The surface covered in this design is a helix of the target, a DUF2703 domain-containing protein, together with the loop leading into it and a strand and loop from further along the chain. The binder is a nanobody with three variable loops, CDR1 to CDR3, and its residues are numbered sequentially rather than by an antibody scheme. All structures and outcomes here come from computation, not experiment.

Target sequence: MEIELLYTEDCPWYQTVLKYLEEIVKEKKLDIPVKMLKIKSDDDAVKHRFTGSPTARGNGQDIDFAAQEKEIVSMGCRLYLEGDKISNLPSKEMIRRAIESYIQGTSN

Starting binder: QVQLQESGGGLVQPGGSLRLSCAASGSISSFIGLGWYRQPPGKQREWVATIFDDDSTYYADSVKGRFAISRDNAKNTVYLQMNDLKPEDTAVYYCNAATESSNSWGQGTQVTVSS

Here is the predicted structure of the unmutated complex.
């Protein structure tokens, strides 16, 4: 399992997402680092299919499963929709559910 | 919308110390993250330190052991204690305060570390 966090410095929420990722990795007793990728340019964003900051992926799959149908490249601050709530970061629970799904997919 | 104003920058010799303050125009107790960033001359802005709403603190590798972030919710102020300053710490320092759906940046305060 590989976990990546793609980000820009202008969107500070990646620090909170990193904290959540590290807490959940520890909670699940996984021995994996979070790979940090700073996106520096529009060319970088295209290369990495970056859909705004922050973006977190497990084995290349976005932690927001509802967002996987579109590849809208952006250097901007990403919006997450959970029910009627809109925010600039995924909830810790969205992240936890995504990681649990990756573990189950890996351990088949 | 919260406004942020940094202070405490200045000229200091290598090995010296400074304490930066970031005064907020409203309550900081509801923010999920409060942080310090810096922009060295001719470089992009880089992260320095963050304090979260549970008071956990995190630091860039380049400042670990030398810098300490803290806050005083009663004064709506975030601090950065900078010790053992090096010429590489020369930058404009910015504070940031974020909720789940908004963030604010201060105007910056200059720190210059020079002989």
């Amino acid at each position: 399992m590989e976990i990546e966090l793609l980000y820009t410095e202008d969107c500070p929420w990646y620090q909170t997402v990193l904290k959540y990722l590290e807490e959940i990795v520890k909670e699940k007793k996984l021995d994996i680092p979070v790979k940090m990728l700073k996106i520096k340019s529009d060319d970088d964003a295209v290369k990495h299919r970056f859909t705004g900051s922050p973006t977190a992926r497990g084995n290349g799959q976005d932690i927001d499963f509802a967002a996987q149908e579109k590849e809208i490249v952006s250097m901007g601050c990403r919006l997450y929709l959970e029910g009627d709530k809109i925010s600039n970061l995924p909830s810790k629970e969205m992240i936890r559910r995504a990681i649990e799904s990756y573990i189950q997919g890996t351990s088949n | 919308q919260v406004q942020l104003q940094e202070s405490g920058g200045g000229l200091v010799q290598p090995g010296g110390s400074l304490r930066l303050s970031c005064a907020a125009s409203g309550s900081i107790s509801s923010f999920i993250g409060l942080g310090w960033y810096r922009q060295p001359p001719g470089k992009q802005r880089e992260w320095v330190a963050t304090i979260f709403d549970d008071d956990s603190t995190y630091y860039a590798d380049s400042v670990k052991g030398r810098f300490a972030i803290s806050r005083d919710n009663a004064k709506n102020t975030v601090y950065l204690q900078m010790n053992d300053l090096k010429p590489e710490d020369t930058a404009v320092y910015y504070c940031n305060a974020a909720t789940e759906s908004s963030n604010s940046w201060g105007q910056g305060t200059q720190v210059t570390v020079s002989s």

Each trial makes one edit to the reference, the best design so far, beginning with the starting binder.

## Trial 1: position 100

Problem: The binder's Glu100, in CDR3, forms a salt bridge with target Lys85, pairs backbone to backbone with Asn88 and packs against Leu89. Does changing glutamate 100 to leucine strengthen the predicted hold on the target?

Solution: No, predicted binding gets far weaker, and the variant cannot be placed reliably. Leucine has no charge to offer Lys85, so the loop probably loses an anchor.

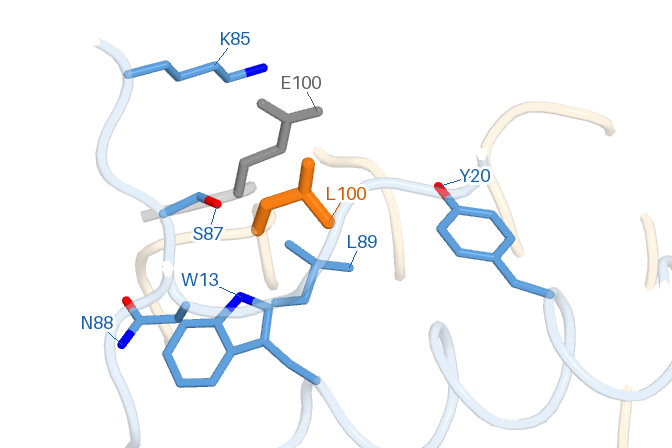
Glutamate 100 to leucine, laid onto the reference pose near target Lys85, Asn88 and Leu89, with the old side chain gray, the new one orange and target residues blue. Here and below, any dashes link polar atoms that lie close in one sampled model; the discussion ignores those that don't recur across predictions.

## Trial 2: position 52

Problem: The binder's Phe52, in CDR2, rests on Gln15, Thr16 and Lys19 of the target helix. Does changing phenylalanine 52 to tyrosine reduce predicted affinity?

Solution: Yes, it reduces it sharply, and no convincing complex emerges. Tyrosine adds only a hydroxyl, so the ring may have little room to spare.

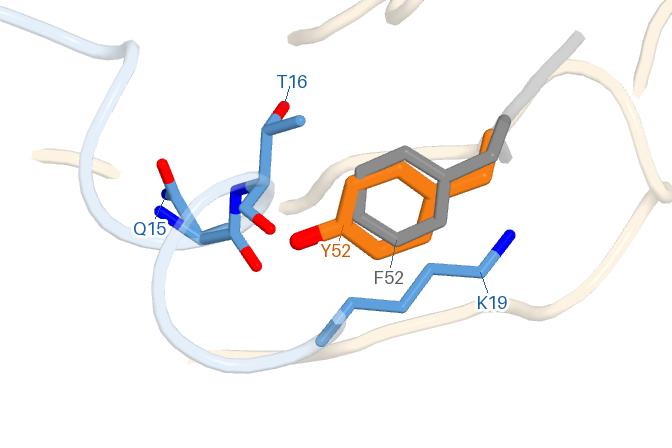
Phenylalanine 52 to tyrosine, with target Gln15, Thr16 and Lys19.

## Trial 3: position 32

Problem: The binder's Ile32, in CDR1, packs against target Leu89. True or false: after changing isoleucine 32 to tyrosine, the binder is predicted to bind less well than the reference.

Solution: True, far less well, and its placement is uncertain. A long, flat ring may fit poorly where a branched aliphatic side chain meets the target's leucine.

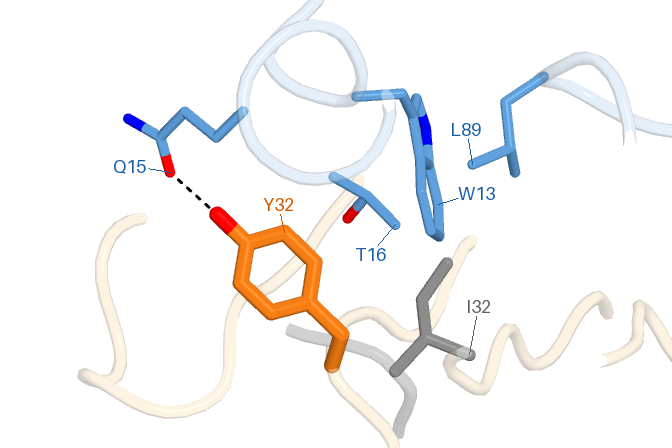
Isoleucine 32 to tyrosine, with target Trp13, Thr16 and Leu89.

## Trial 4: position 32

Problem: The reference keeps Ile32 against target Leu89. Does changing isoleucine 32 to histidine strengthen the modelled grip?

Solution: No, modelled binding gets much weaker, with no dependable pose. Histidine is smaller than tyrosine but still flat and partly polar, probably a poor partner for leucine.

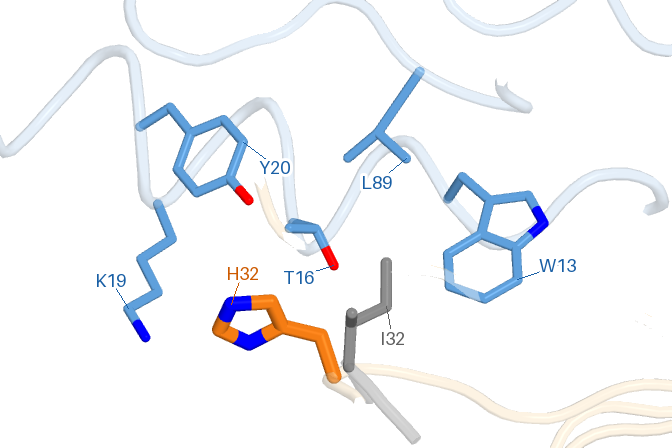
Isoleucine 32 to histidine, with target Thr16, Tyr20 and Leu89.

## Trial 5: position 32

Problem: Does changing isoleucine 32 to serine, a small polar residue at the same contact with target Leu89, reduce computed affinity?

Solution: Yes, by a large margin, and the binder finds no settled position. Serine is unlikely to crowd anything, so lost hydrophobic packing is the likelier cause.

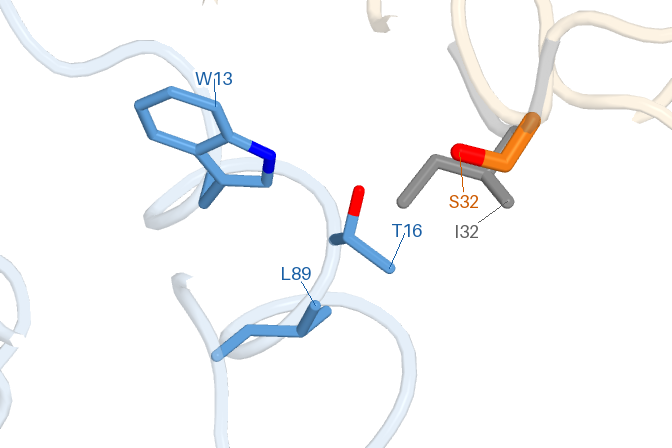
Isoleucine 32 to serine, laid onto the reference pose near target Trp13, Thr16 and Leu89.

## Trial 6: position 32

Problem: Valine shares the branching of the isoleucine that meets target Leu89, but is one carbon shorter. True or false: changing isoleucine 32 to valine leaves the binder with weaker expected binding than the reference.

Solution: True, it is expected to bind much less well, and the pose is again unreliable. Hydrophobic character alone seems insufficient; isoleucine's reach and shape probably matter too.

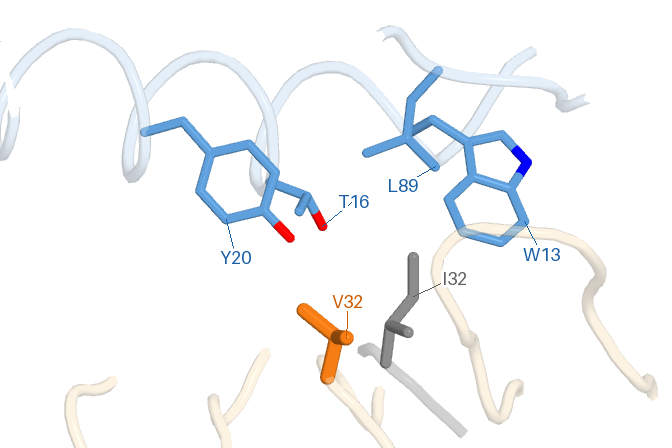
Isoleucine 32 to valine, with target Trp13, Thr16 and Leu89.

## Trial 7: position 52

Problem: The binder's Phe52 still lies across target Gln15, Thr16 and Lys19. Does changing phenylalanine 52 to tryptophan strengthen predicted binding?

Solution: No, predicted binding gets far weaker, with no trustworthy arrangement of the two proteins. Tryptophan and tyrosine both add bulk and a polar group, and either feature could disturb a snug fit on the helix.

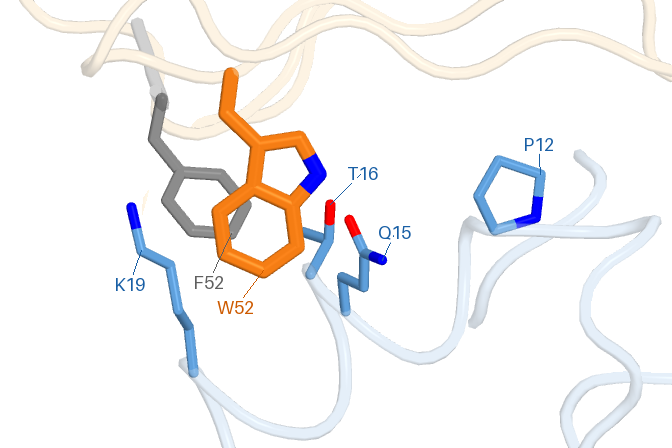
Phenylalanine 52 to tryptophan, with target Gln15, Thr16 and Lys19.

## Trial 8: position 96

Problem: The binder's Asn96, in CDR3, packs against Pro12 at the start of the target helix. Does changing asparagine 96 to leucine reduce modelled affinity?

Solution: Yes, greatly, and the complex is poorly defined. Leucine might seem a natural neighbour for proline, so the contact does not explain the loss. Perhaps the flat, polar amide helps shape CDR3.

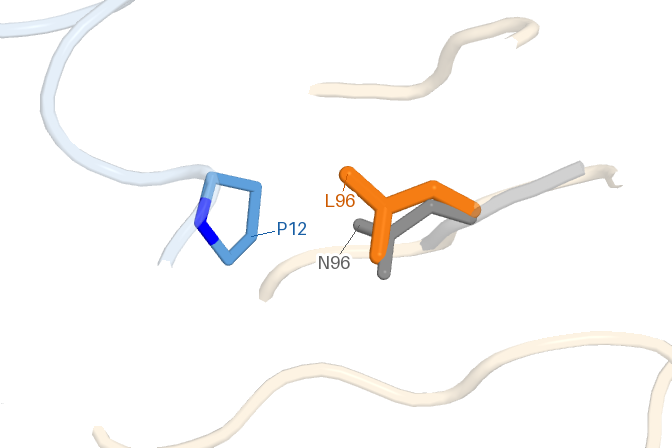
Asparagine 96 to leucine, laid onto the reference pose near target Pro12.

## Trial 9: position 50

Problem: The binder's Thr50, in CDR2, only grazes target Gln15. True or false: changing threonine 50 to proline makes predicted binding worse than the reference's.

Solution: True, far worse, and no credible pose is found. So slight a contact cannot readily explain this. Proline restricts the backbone and lacks an amide hydrogen, which may distort the binder itself.

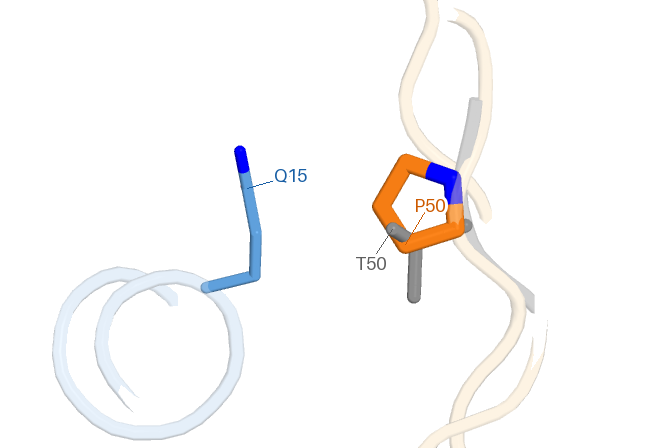
Threonine 50 to proline, laid onto the reference pose near target Gln15.

## Trial 10: position 103

Problem: The binder's Asn103, in CDR3, sits against target Pro12 and Trp13. Does changing asparagine 103 to glutamine strengthen the computed hold?

Solution: Yes, it strengthens computed binding. Gln103 keeps the packing and adds a hydrogen bond to the backbone of target Asp10, probably because the extra methylene brings its amide within reach. The edit joins the reference.

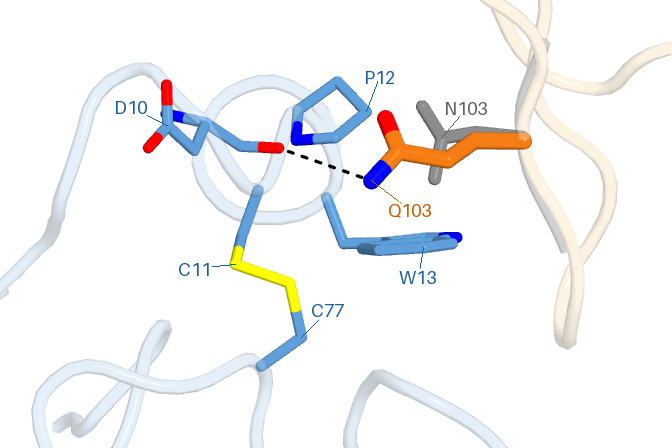
Asparagine 103 to glutamine, with target Asp10, Pro12 and Trp13.

## Trial 11: position 58

Problem: The binder's Tyr58, in CDR2, leans on target Lys19. Does changing tyrosine 58 to arginine reduce predicted affinity?

Solution: No, it raises it. Arg58 still packs on Lys19 and also forms a salt bridge with target Glu22. That pairing may help, but so may removing the tyrosine ring, and this comparison cannot separate the two. Arg58 is carried forward alongside Gln103.

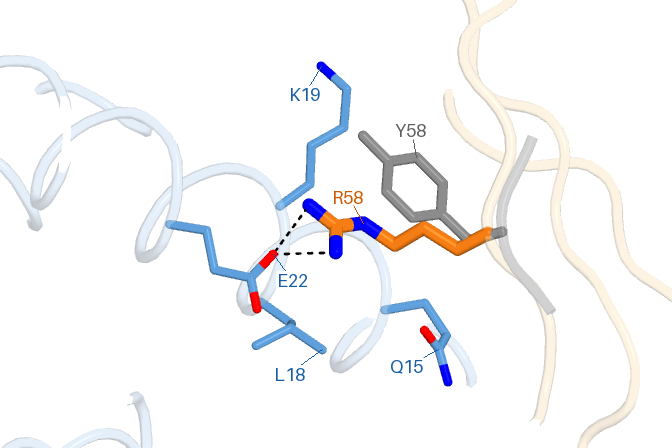
Tyrosine 58 to arginine, with target Leu18, Lys19 and Glu22.

## Trial 12: position 32

Problem: The reference now carries Gln103 and Arg58, with its Ile32 still on target Leu89. True or false: in this setting, changing isoleucine 32 to histidine weakens modelled binding.

Solution: True, it is modelled to bind less well, though the drop is milder than before. This time there is a pose to inspect: His32 loses Leu89 and merely brushes target Tyr20, supporting the idea that isoleucine's packing matters. Ile32 stays.

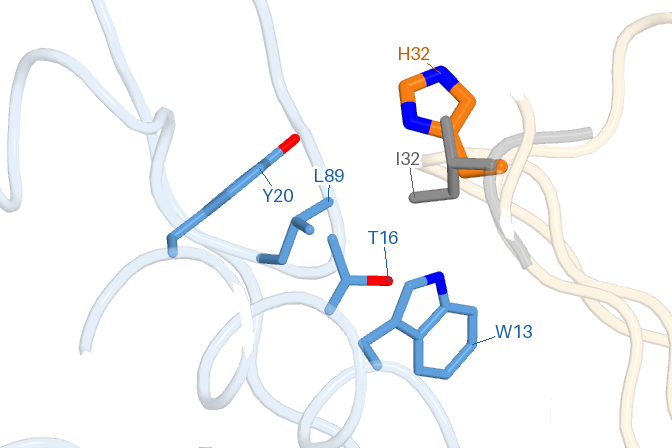
Isoleucine 32 to histidine, with target Trp13, Tyr20 and Leu89.

## Trial 13: position 33

Problem: The binder's Gly33, in CDR1, makes no lasting contact with the target. Does changing glycine 33 to glutamine strengthen expected binding?

Solution: Yes, expected binding gets stronger. Gln33 hydrogen-bonds to the backbone of target Pro12 and Thr16 and to the Thr16 side chain, while the binder's Ile32 gains packing on Thr16. The amide, both a donor and an acceptor, seems to fill unused space beside polar groups on the helix. The reference takes on Gln33.

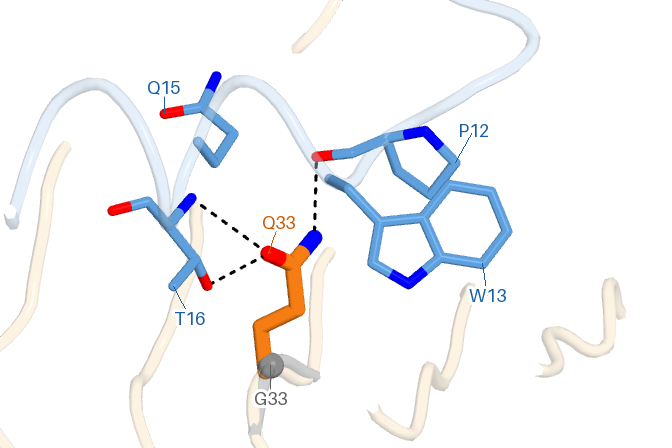
Glycine 33 to glutamine, with target Pro12, Trp13 and Thr16.

## Trial 14: position 102

Problem: The binder's Ser102, in CDR3, lightly skims target Trp13 and Asn88. Does changing serine 102 to threonine reduce computed affinity?

Solution: No, it leaves it about as it is. Thr102 makes the same faint contacts, so the added methyl apparently finds little to pack against. The reference keeps Ser102.

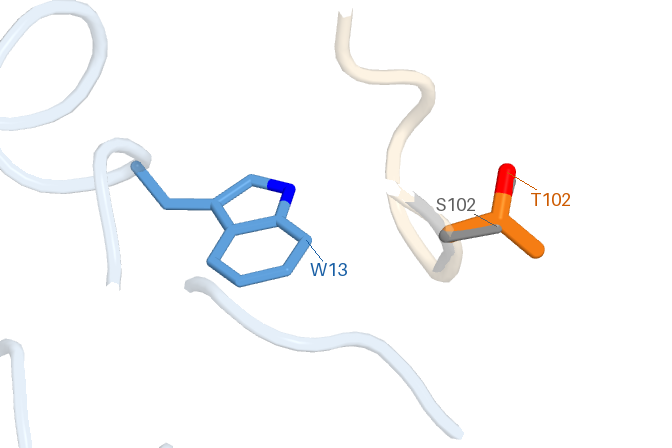
Serine 102 to threonine, with target Trp13.

## Trial 15: position 58

Problem: In the current reference, the binder's Arg58 packs against target Leu18 and pairs with Glu22. True or false: after changing arginine 58 to serine, the binder is no longer predicted to bind as well.

Solution: False; it is predicted to bind about as well, although Ser58 has no persistent target contact. The salt bridge therefore looks dispensable here. The earlier gain may have come from removing tyrosine, or Gln33 may since have made the bridge redundant. With nothing gained, Arg58 stays.

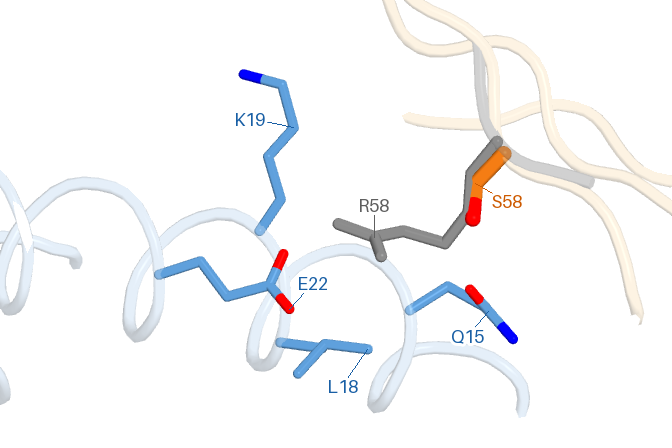
Arginine 58 to serine, with target Leu18, Lys19 and Glu22.

## Trial 16: position 50

Problem: The binder's Thr50 remains barely in reach of target Gln15. Does changing threonine 50 to histidine strengthen the modelled hold?

Solution: No, modelled binding gets weaker, even though His50 now packs against Gln15. The added contact does not explain the loss. Like proline, histidine may upset a local structure that threonine suits, so Thr50 is retained.

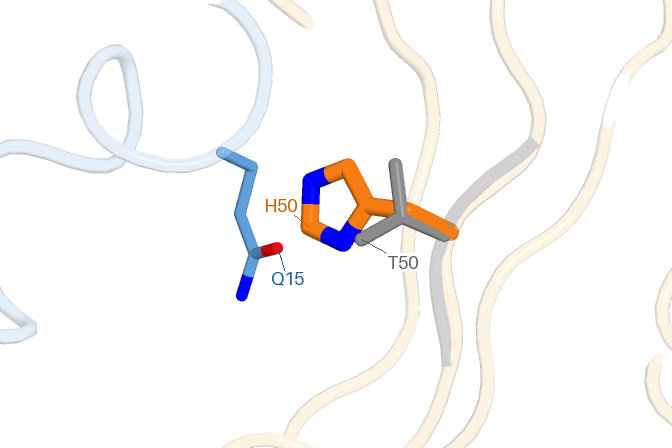
Threonine 50 to histidine, with target Gln15.

## What the target wants

The best design combines asparagine 103 to glutamine, tyrosine 58 to arginine and glycine 33 to glutamine. It is predicted to bind far better than the starting binder, with a confidently modelled interface.

Final binder: QVQLQESGGGLVQPGGSLRLSCAASGSISSFIQLGWYRQPPGKQREWVATIFDDDSTRYADSVKGRFAISRDNAKNTVYLQMNDLKPEDTAVYYCNAATESSQSWGQGTQVTVSS

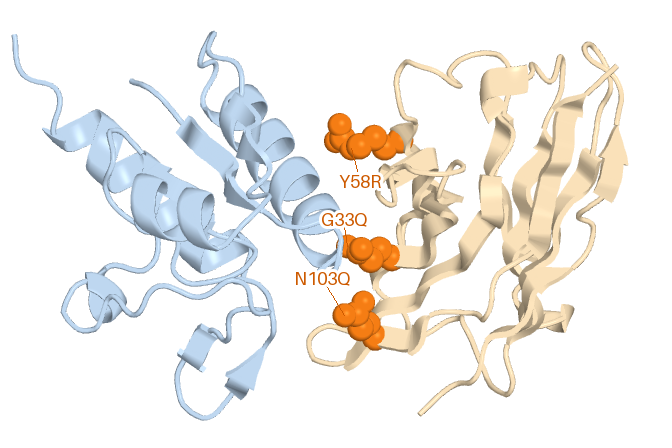
The whole final complex, with the target pale blue, the binder pale orange and the side chains that differ from the start as orange spheres.

The predictions favor closely fitted hydrophobic side chains at binder positions 32 and 52: isoleucine against target Leu89 and Thr16, and phenylalanine across Gln15, Thr16 and Lys19. They also favor amides around the start of the target helix, with binder Gln33 bonding to Pro12 and Thr16, Gln103 reaching the Asp10 backbone, and Asn96 resting on Pro12. Opposite target Lys85, they prefer the negative charge of Glu100.

Other modelled contacts go untested. The binder's Arg45 pairs with target Asp10, and its Asp54 pairs with Lys19 while lying near the like charge of Glu23. Binder Trp47 and Thr99 make backbone hydrogen bonds with target Glu9 and Trp13, respectively.

There is latitude at binder position 58, where arginine and serine fare alike, and at 102, where serine and threonine do. The predictions argue against larger rings at 52, rings or shorter side chains at 32, leucine at 96 or 100, and proline or histidine at 50.